Engineer: The target is a helix-turn-helix domain-containing protein from Alphaproteobacteria, possibly one domain of a longer chain. Domains of this family commonly bind DNA. The binder is a nanobody, and both chains are numbered sequentially from their first residue.
Target sequence: MTLRSNLMTALRHEVKRWNVTQAEAAARLGISQPRLNKLVKGRFNEFRLDTLAELASKAGLTLRMTIAAPKPPPKKKRAAEKTPVAA
Starting binder sequence: QVQLQESGGGLVQAGGSLRLSCAASRSLDSINLVNWYRQPPGMQRELVATIANLGLELYADSVKGRFTISRDRARNTVYLQMNSLKPEDTGVYYCNAIVVDRYSGAEYDYWGQGTQVTVSS

Modelled complex:
Amino acid sequence: MTLRSNLMTALRHEVKRWNVTQAEAAARLGISQPRLNKLVKGRFNEFRLDTLAELASKAGLTLRMTIAAPKPPPKKKRAAEKTPVAA
Amino acid sequence: QVQLQESGGGLVQAGGSLRLSCAASRSLDSINLVNWYRQPPGMQRELVATIANLGLELYADSVKGRFTISRDRARNTVYLQMNSLKPEDTGVYYCNAIVVDRYSGAEYDYWGQGTQVTVSS
């Protein structure tokens, strides 16, 4: 799961919660209806991360990422998960 | 199927703090997003904060800097730390889990029962 995919899922869920037409949702996000349709369909490869962050801002959301150690989150097994050898 | 149980709501004076908990019935690593929503009296439910399984956090602009979402994987629990509470933060707070089937791409929503937060002035 990528950051774009995570942010896309959150945005799609928020747009669905608005319970408005795609035309109204597009207007709120400041994009065209065809662009909104791609967002709703989950076509995340057609959106850059910075574009998705701008859309989140238009939706009244602030993005935050914790960068305490800028290692990518280990997939399901943390490098800091107290593995005896790596710790 | 994911079962969610919220706790930690209550009555608090303005300026105070509360921490909400959302215990999940399965590993948080298998849940793509966990959201906190709130429903103020007489209003529609609104997103408060999101934490993704990769550590991405989203906050409604109205709570940014005051609320912090976090998780404890060992307890399968997501928290919402709410500081500097205001009367407008009053509402029922709901935990919501989104699971995306990686093969079909289908999204599944799971909701807790809600916990009441009342902030008195």
């Amino acid at each position: 799961m990528t950051l774009r995919s995570n942010l896309m899922t959150a945005l799609r869920h928020e747009v669905k919660r608005w319970n408005v037409t795609q035309a109204e949702a597009a207007a709120r996000l400041g994009i065209s209806q065809p662009r909104l349709n791609k967002l709703v369909k989950g076509r995340f490869n057609e959106f850059r991360l910075d574009t998705l962050a701008e859309l989140a801002s238009k939706a009244g959301l602030t993005l935050r990422m914790t960068i305490a150690a800028p290692k990518p989150p280990p997939k399901k097994k943390r490098a800091a998960e107290k593995t005896p050898v790596a710790a | 199927q994911v079962q969610l149980q919220e706790s930690g709501g209550g009555l608090v004076q303005a300026g105070g703090s509360l921490r909400l908990s959302c215990a999940a019935s399965r590993s948080l690593d298998s849940i793509n997003l966990v959201n906190w929503y709130r429903q103020p009296p007489g209003m529609q439910r609104e997103l408060v904060a999101t934490i993704a399984n990769l550590g991405l956090e989203l906050y409604a602009d109205s709570v940014k800097g005051r609320f912090t979402i976090s998780r404890d994987r060992a307890r399968n629990t997501v928290y919402l730390q709410m500081n500097s509470l205001k009367p407008e933060d009053t509402g029922v707070y709901y935990c919501n889990a989104i699971v995306v089937d990686r093969y079909s791409g289908a999204e599944y929503d799971y909701w807790g029962q809600g916990t009441q937060v009342t902030v008195s002035s």
Where on the target does the binder sit?

Analyst: On a surface made of helix and strand. The helical part runs from target L3 to R17 and mixes greasy residues (L3, L7, A10) with polar and basic ones (N6, R12, H13, K16, R17). Beside it lies a strand, target L61 to M65, flanked by G60 and T66.

The binder's CDR2 lies along that strand: its E57 and Y59 pair backbone to backbone with target R64 and T62, while its L56 and L58 rest on target L7 and L63. CDR3 faces the helix, with the binder's E107 in a salt bridge to target R12 and its D109 hydrogen-bonded to target H13. Framework residues Y37, R45 and L47 add contacts around target H13, E14, R17 and L61.

Engineer: How far can the rankings be trusted?

Analyst: No laboratory measurement of affinity supports them; the structures and the outcomes are both computed. Whether any of these designs really binds is unknown.

Engineer: Start with N53V, in CDR2. A polar amide becomes a small greasy side chain.

Analyst: The modelled interaction is about as strong as before, so the starting design remains the incumbent. The binder's N53 only grazes target M1 and N6. V53 gains a hydrogen bond to target N6, but through its backbone, and the neighbouring L54 also moves onto N6. With so little contact from the original side chain, there was probably little to lose.

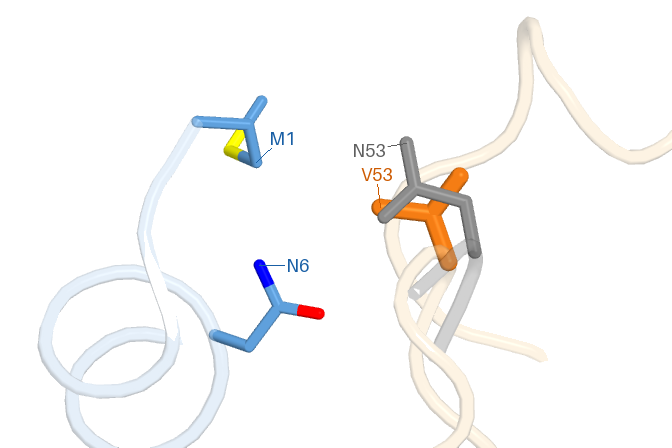
N53V in close-up, with the old side chain gray, the new one orange, and target residues M1 and N6 blue. Dashes in these pictures mark polar contacts in a single prediction; the text counts only contacts that most of the models share.

Engineer: Next door is L54R, which puts a long, positively charged side chain where a greasy one was.

Analyst: It ranks higher, and R54 is carried forward in the new incumbent. The contacts don't explain why. The binder's L54 rests on target T2, whereas R54 makes only slight contact with target T2, L3 and N6. Elsewhere, the binder's L56 loses target M65 and its E57 loses a hydrogen bond to target T66. On paper the interface looks thinner, yet the prediction favors it.

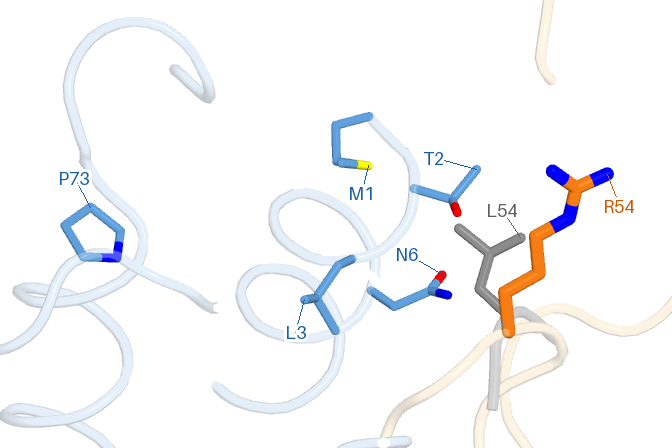
L54R in close-up, with target residues M1, T2, L3, N6 and P73.

Engineer: Now L56I, in the middle of CDR2. The two side chains are the same size but branch differently.

Analyst: The predicted interaction gets stronger, and I56 joins R54 in the incumbent. The binder's L56 touches target L3, N6, L7 and L63; I56 keeps all of these but L3. Just past CDR2, the binder's D61 now rests on target L61 and its side chain hydrogen-bonds to the backbone of target T62. The greasy character is unchanged, so the gain may come from the side chain's shape and the small shifts around it.

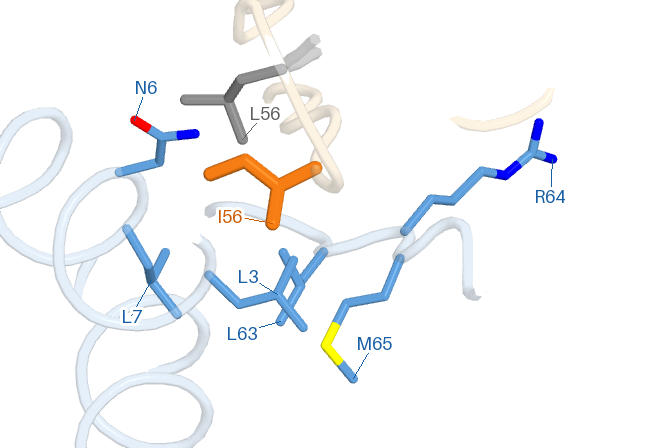
L56I in close-up, with target residues L3, N6, L7, L63, R64 and M65.

Engineer: Back to position 54 with R54E, which reverses the charge.

Analyst: This one ranks lower, so R54 stays. In the incumbent, the binder's R54 rests on target T2 and hydrogen-bonds to target N6 through its backbone. E54 touches target T2 and L3 and still hydrogen-bonds to N6, and the binder's N32 and L33 pick up N6 as well. Against that, the binder's N53 loses its bond to N6, and D61 comes away from target L61. Contacts are traded rather than simply lost, so the charge itself may matter: this target surface is rich in basic residues, though none is seen touching position 54.

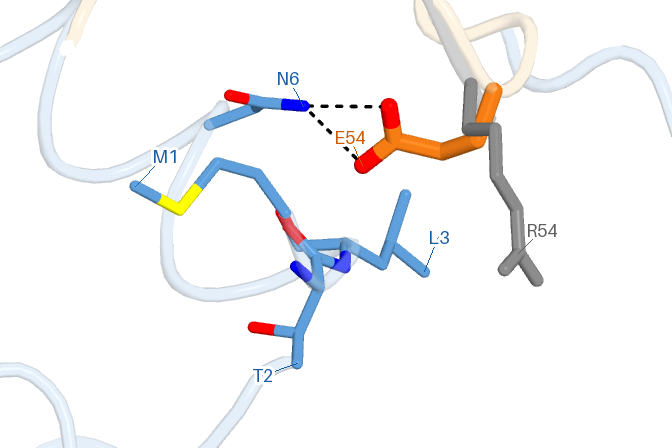
R54E in close-up, the old binder laid onto the new pose, with target residues M1, T2, L3 and N6.

Engineer: D109N is in CDR3. It swaps an acid for its amide, nearly the same size but uncharged.

Analyst: The modelled interaction gets much weaker, and D109 is kept. The binder's D109 hydrogen-bonds to target H13, and with N109 the model no longer settles on a placement it can trust. Since size hardly changes, the likely culprit is the lost negative charge, next to a histidine and close to basic residues on the same helix.

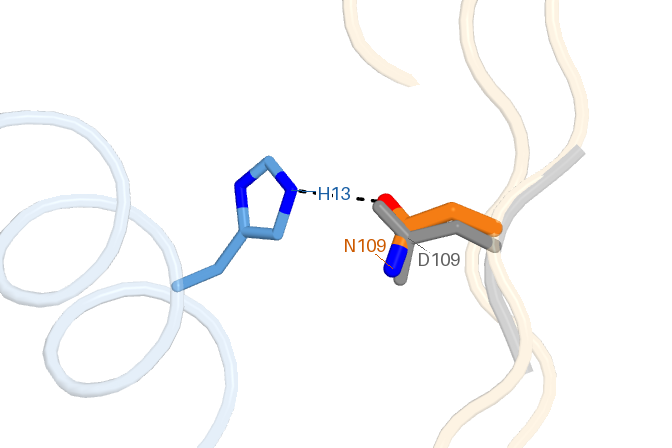
D109N in close-up, with target residue H13.

Engineer: G55L gives a CDR2 glycine a sizeable greasy side chain.

Analyst: It falls far below the incumbent, so G55 remains. The binder's G55 pairs backbone to backbone with target T66. L55 keeps that pairing and even adds contact with target L3. The losses are nearby: the binder's N53 and R54 both give up their hydrogen bonds to target N6, and D61 leaves target L61. The added bulk probably disturbs how the loop settles.

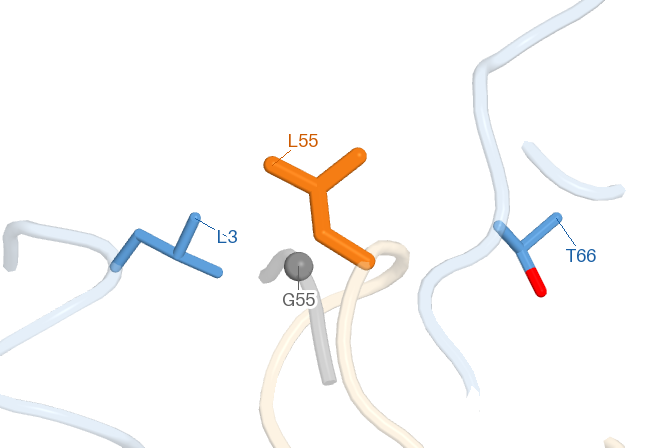
G55L in close-up, the old binder laid onto the new pose, with target residues L3 and T66.

Engineer: What about I56V? It stays greasy and branched, but is one carbon shorter.

Analyst: That small trim ranks far lower, and I56 holds its place. The incumbent's I56 fills in against target N6, L7 and L63. With V56 the computed complex loses its confident arrangement, so there are no new contacts to compare. The likely reason is size: valine is the smaller side chain and offers less greasy surface to target L7 and L63.

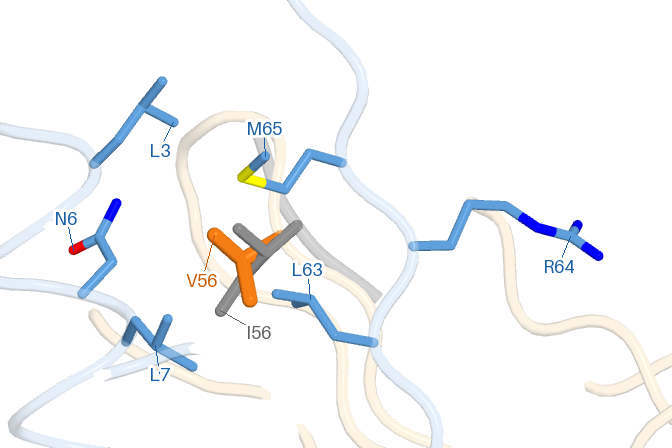
I56V in close-up, with target residues L3, N6, L7, L63, R64 and M65.

Engineer: L58H, also in CDR2, replaces a greasy side chain with a polar ring.

Analyst: The predicted interaction weakens sharply, and L58 stays. The binder's L58 sits among target L7, L61 and L63, all leucines. No dependable pose comes back for H58. A polar ring is probably a poor match for such greasy company.

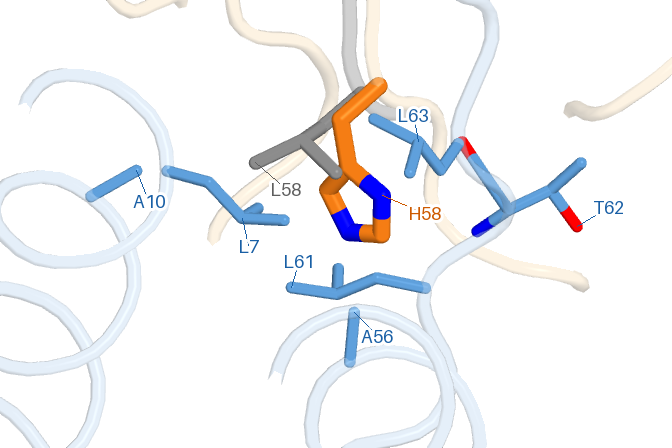
L58H in close-up, the variant laid onto the earlier design's pose, with target residues L7, A10, A56, L61, T62 and L63.

Engineer: Position 53 comes round again with N53T, a shorter polar side chain, this time alongside R54 and I56.

Analyst: It ranks lower, and the incumbent keeps N53. There the binder's N53 hydrogen-bonds to target N6, while T53 merely brushes it. The binder's D61 also loses both target L61 and its bond to the backbone of target T62. Threonine's shorter reach may cost the N6 bond, but how much that bond matters is unclear, since V53 ranked level in the starting design.

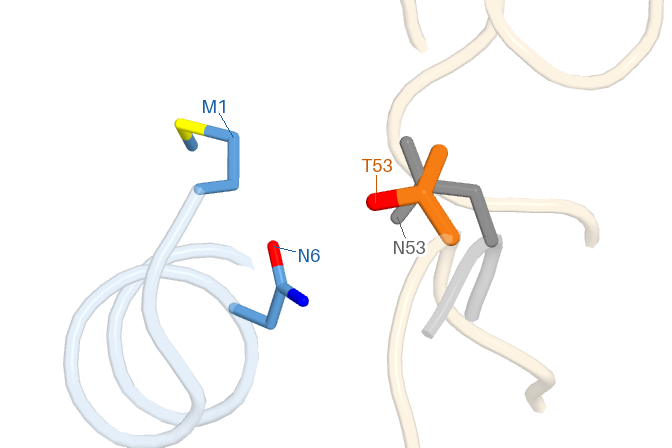
N53T in close-up, with target residues M1 and N6.

Engineer: R54Y trades the positive charge at position 54 for a large aromatic ring.

Analyst: It drops far down the ranking, so R54 is retained. Y54 rests on target M1 and T2, but the backbone hydrogen bond from position 54 to target N6 is gone, and so is the one from the binder's N53. The binder's I56 gains target L3 but loses L63, and D61 loses L61. Leucine, glutamate and tyrosine have now all ranked below arginine here, and a positive charge is what sets arginine apart from them. That is a pattern, not a proven cause.

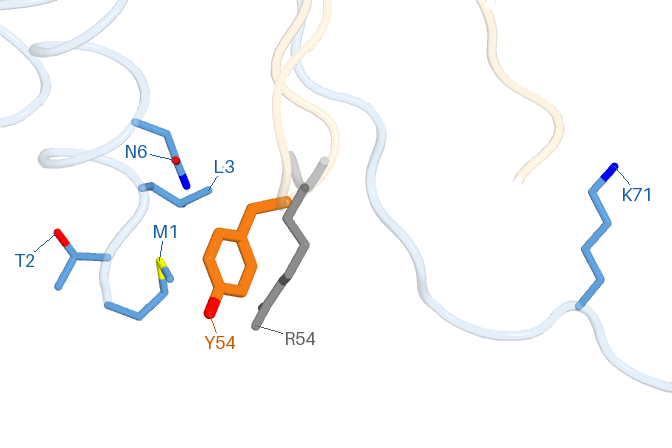
R54Y in close-up, with target residues M1, T2, L3, N6 and K71.

Engineer: Over to CDR3 for I98Q, which exchanges a greasy side chain for a polar one of similar length.

Analyst: The modelled interaction gets weaker, and I98 stays. Both the binder's I98 and Q98 lie against target H13. The surroundings even look richer: L33 reaches H13, I56 reaches target L3, and E107 adds a salt bridge with target K16, while N53 loses its bond to target N6. Those gains don't rescue the ranking. Perhaps a polar amide is simply a less favorable partner for the face of H13.

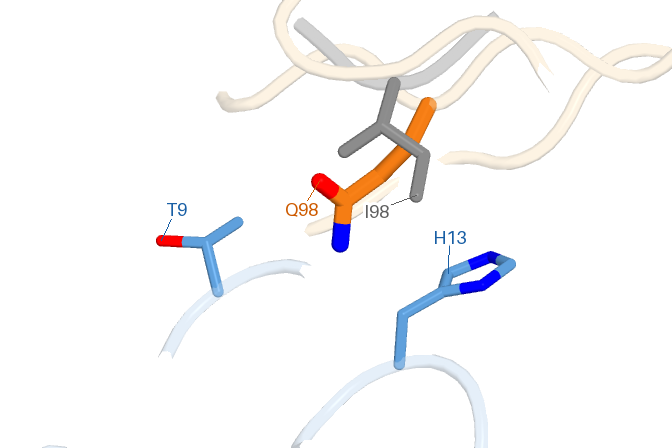
I98Q in close-up, with target residues T9 and H13.

Engineer: G55Y puts an aromatic ring on the CDR2 glycine.

Analyst: It ranks far lower, and G55 is kept. As with L55, the backbone pairing with target T66 survives, while the binder's N53 and R54 lose their bonds to target N6. The binder's I56 swaps target L7 for L3. A greasy chain and an aromatic ring fail alike, which suggests that side-chain bulk itself is the problem here.

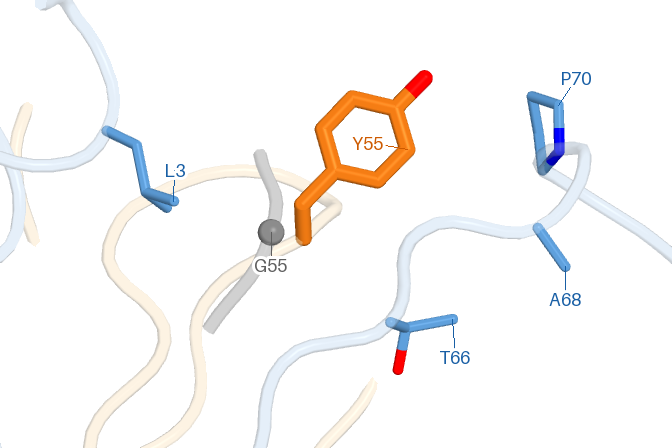
G55Y in close-up, with target residues L3, T66, A68 and P70.

Engineer: I56Q keeps some length at position 56 but makes it polar.

Analyst: The ranking falls a long way, and I56 remains. The nanobody is now placed differently on the target: Q56 touches the target's own E54 and S57 instead of N6, L7 and L63. An amide is likely a poor fit beside those leucines, so the original placement may lose its appeal.

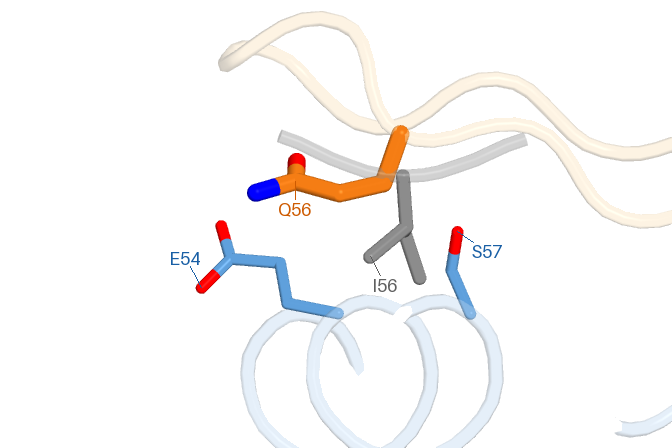
I56Q in close-up, the old binder laid onto the new pose, with target residues E54 and S57.

Engineer: L58F stays greasy at position 58 but brings in a bulkier, flat ring.

Analyst: It too ranks far below the incumbent, so L58 stays. The leucine's contacts with target L7, L61 and L63 have no reliable counterpart, because the model finds no arrangement it is sure of. Phenylalanine is greasy, so polarity cannot be the whole story at this position; size and shape probably count too.

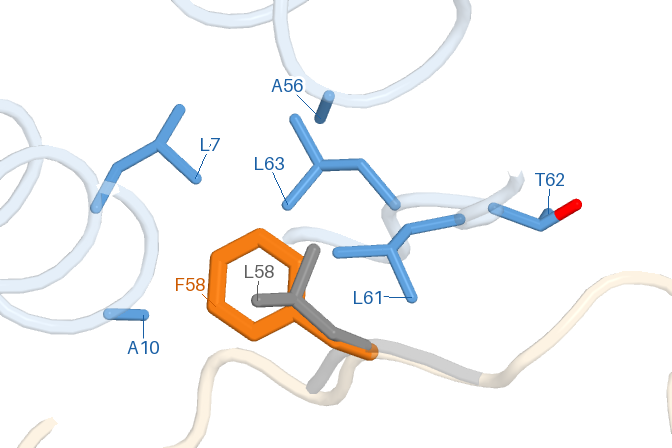
L58F in close-up, the variant laid onto the earlier design's pose, with target residues L7, A10, A56, L61, T62 and L63.

Engineer: E57S shortens a CDR2 side chain and removes its negative charge.

Analyst: The predicted interaction becomes much weaker, and E57 is retained. The binder's E57 pairs through its backbone with target R64 and lays its side chain against the same residue. With S57, confidence in the pose collapses. Serine has no charge to offer the arginine, which is the likely cost.

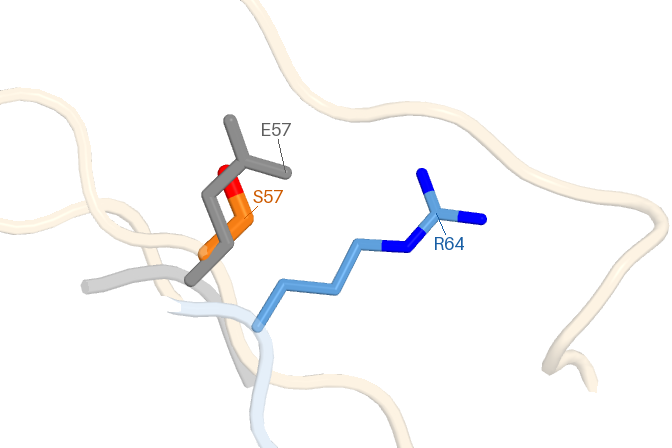
E57S in close-up, the variant laid onto the earlier design's pose, with target residue R64.

Engineer: I98Y brings a large aromatic ring with a polar tip to position 98.

Analyst: It ranks far higher and becomes the new incumbent, carrying Y98 with R54 and I56. The binder's I98 touches only target H13; Y98 covers both H13 and T9. The surrounding shifts match those of Q98, including the lost N53 bond and the extra salt bridge from E107 to target K16, so they can't explain why one rises and the other falls. The broader aromatic side chain, reaching T9 as well, is the likelier reason.

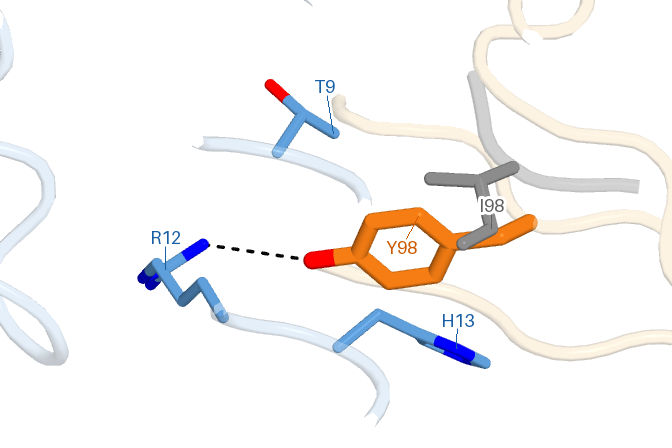
I98Y in close-up, with target residues T9, R12 and H13.

Engineer: And E57D, which keeps the negative charge on a shorter side chain?

Analyst: The two are predicted to be level, so the incumbent keeps E57. D57 preserves everything E57 does with target R64: the backbone pairing, the side-chain contact and the salt bridge. Set beside S57, this suggests that the negative charge matters more than the exact length.

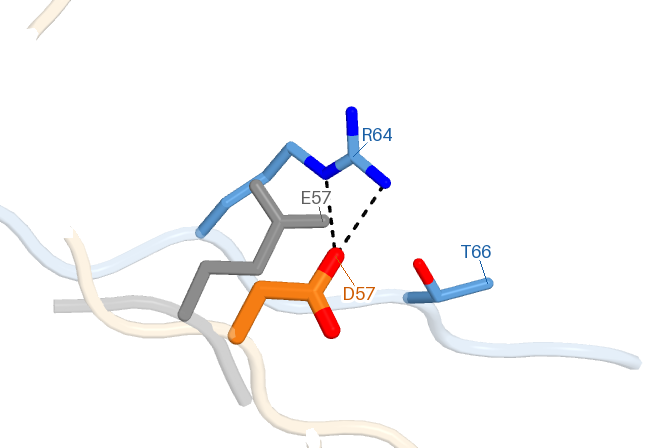
E57D in close-up, with target residues R64 and T66.

Engineer: Which design stands at the end?

Analyst: The one carrying L54R, L56I and I98Y, which ranks far higher than the start, with a confidently predicted interface.
Final binder sequence: QVQLQESGGGLVQAGGSLRLSCAASRSLDSINLVNWYRQPPGMQRELVATIANRGIELYADSVKGRFTISRDRARNTVYLQMNSLKPEDTGVYYCNAYVVDRYSGAEYDYWGQGTQVTVSS

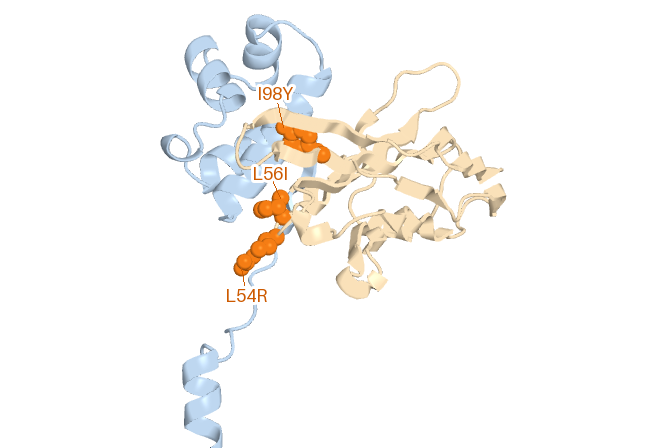
The whole final complex, with the target pale blue, the binder pale orange, and the side chains that differ from the start shown as orange spheres.

Engineer: So what does this target want from a binder?

Analyst: The predictions favor a CDR2 that lies along the target strand and fills the greasy ground beside it. Position 56 calls for isoleucine: leucine ranks lower, and the smaller valine and polar glutamine far lower. Position 58 calls for leucine, since neither a polar ring nor a greasy one replaces it. Between them, position 57 needs a negative charge facing target R64, and aspartate serves as well as glutamate. Position 55 is best left as glycine, because both side chains tried there rank far lower even though the backbone pairing survives.

At position 54, arginine is favored over leucine, glutamate and tyrosine, though the contacts don't show why. Position 53 is less clear: valine is level with asparagine in the starting design, threonine is worse in a later one, and the best design does without the N53 bond to target N6.

In CDR3, the predictions favor a broad aromatic side chain at position 98, against target T9 and H13, and an acid at position 109 beside H13. E107, bridging to target R12 and K16, looks worth keeping, but no change tests it directly.

Things to avoid, then, are polar side chains facing the target's leucines, bulk at the CDR2 glycine, and the loss of negative charge opposite R64 or H13. A longer list of contacts is no guarantee either: Q98 gains several and still ranks lower, while R54 loses some and ranks higher.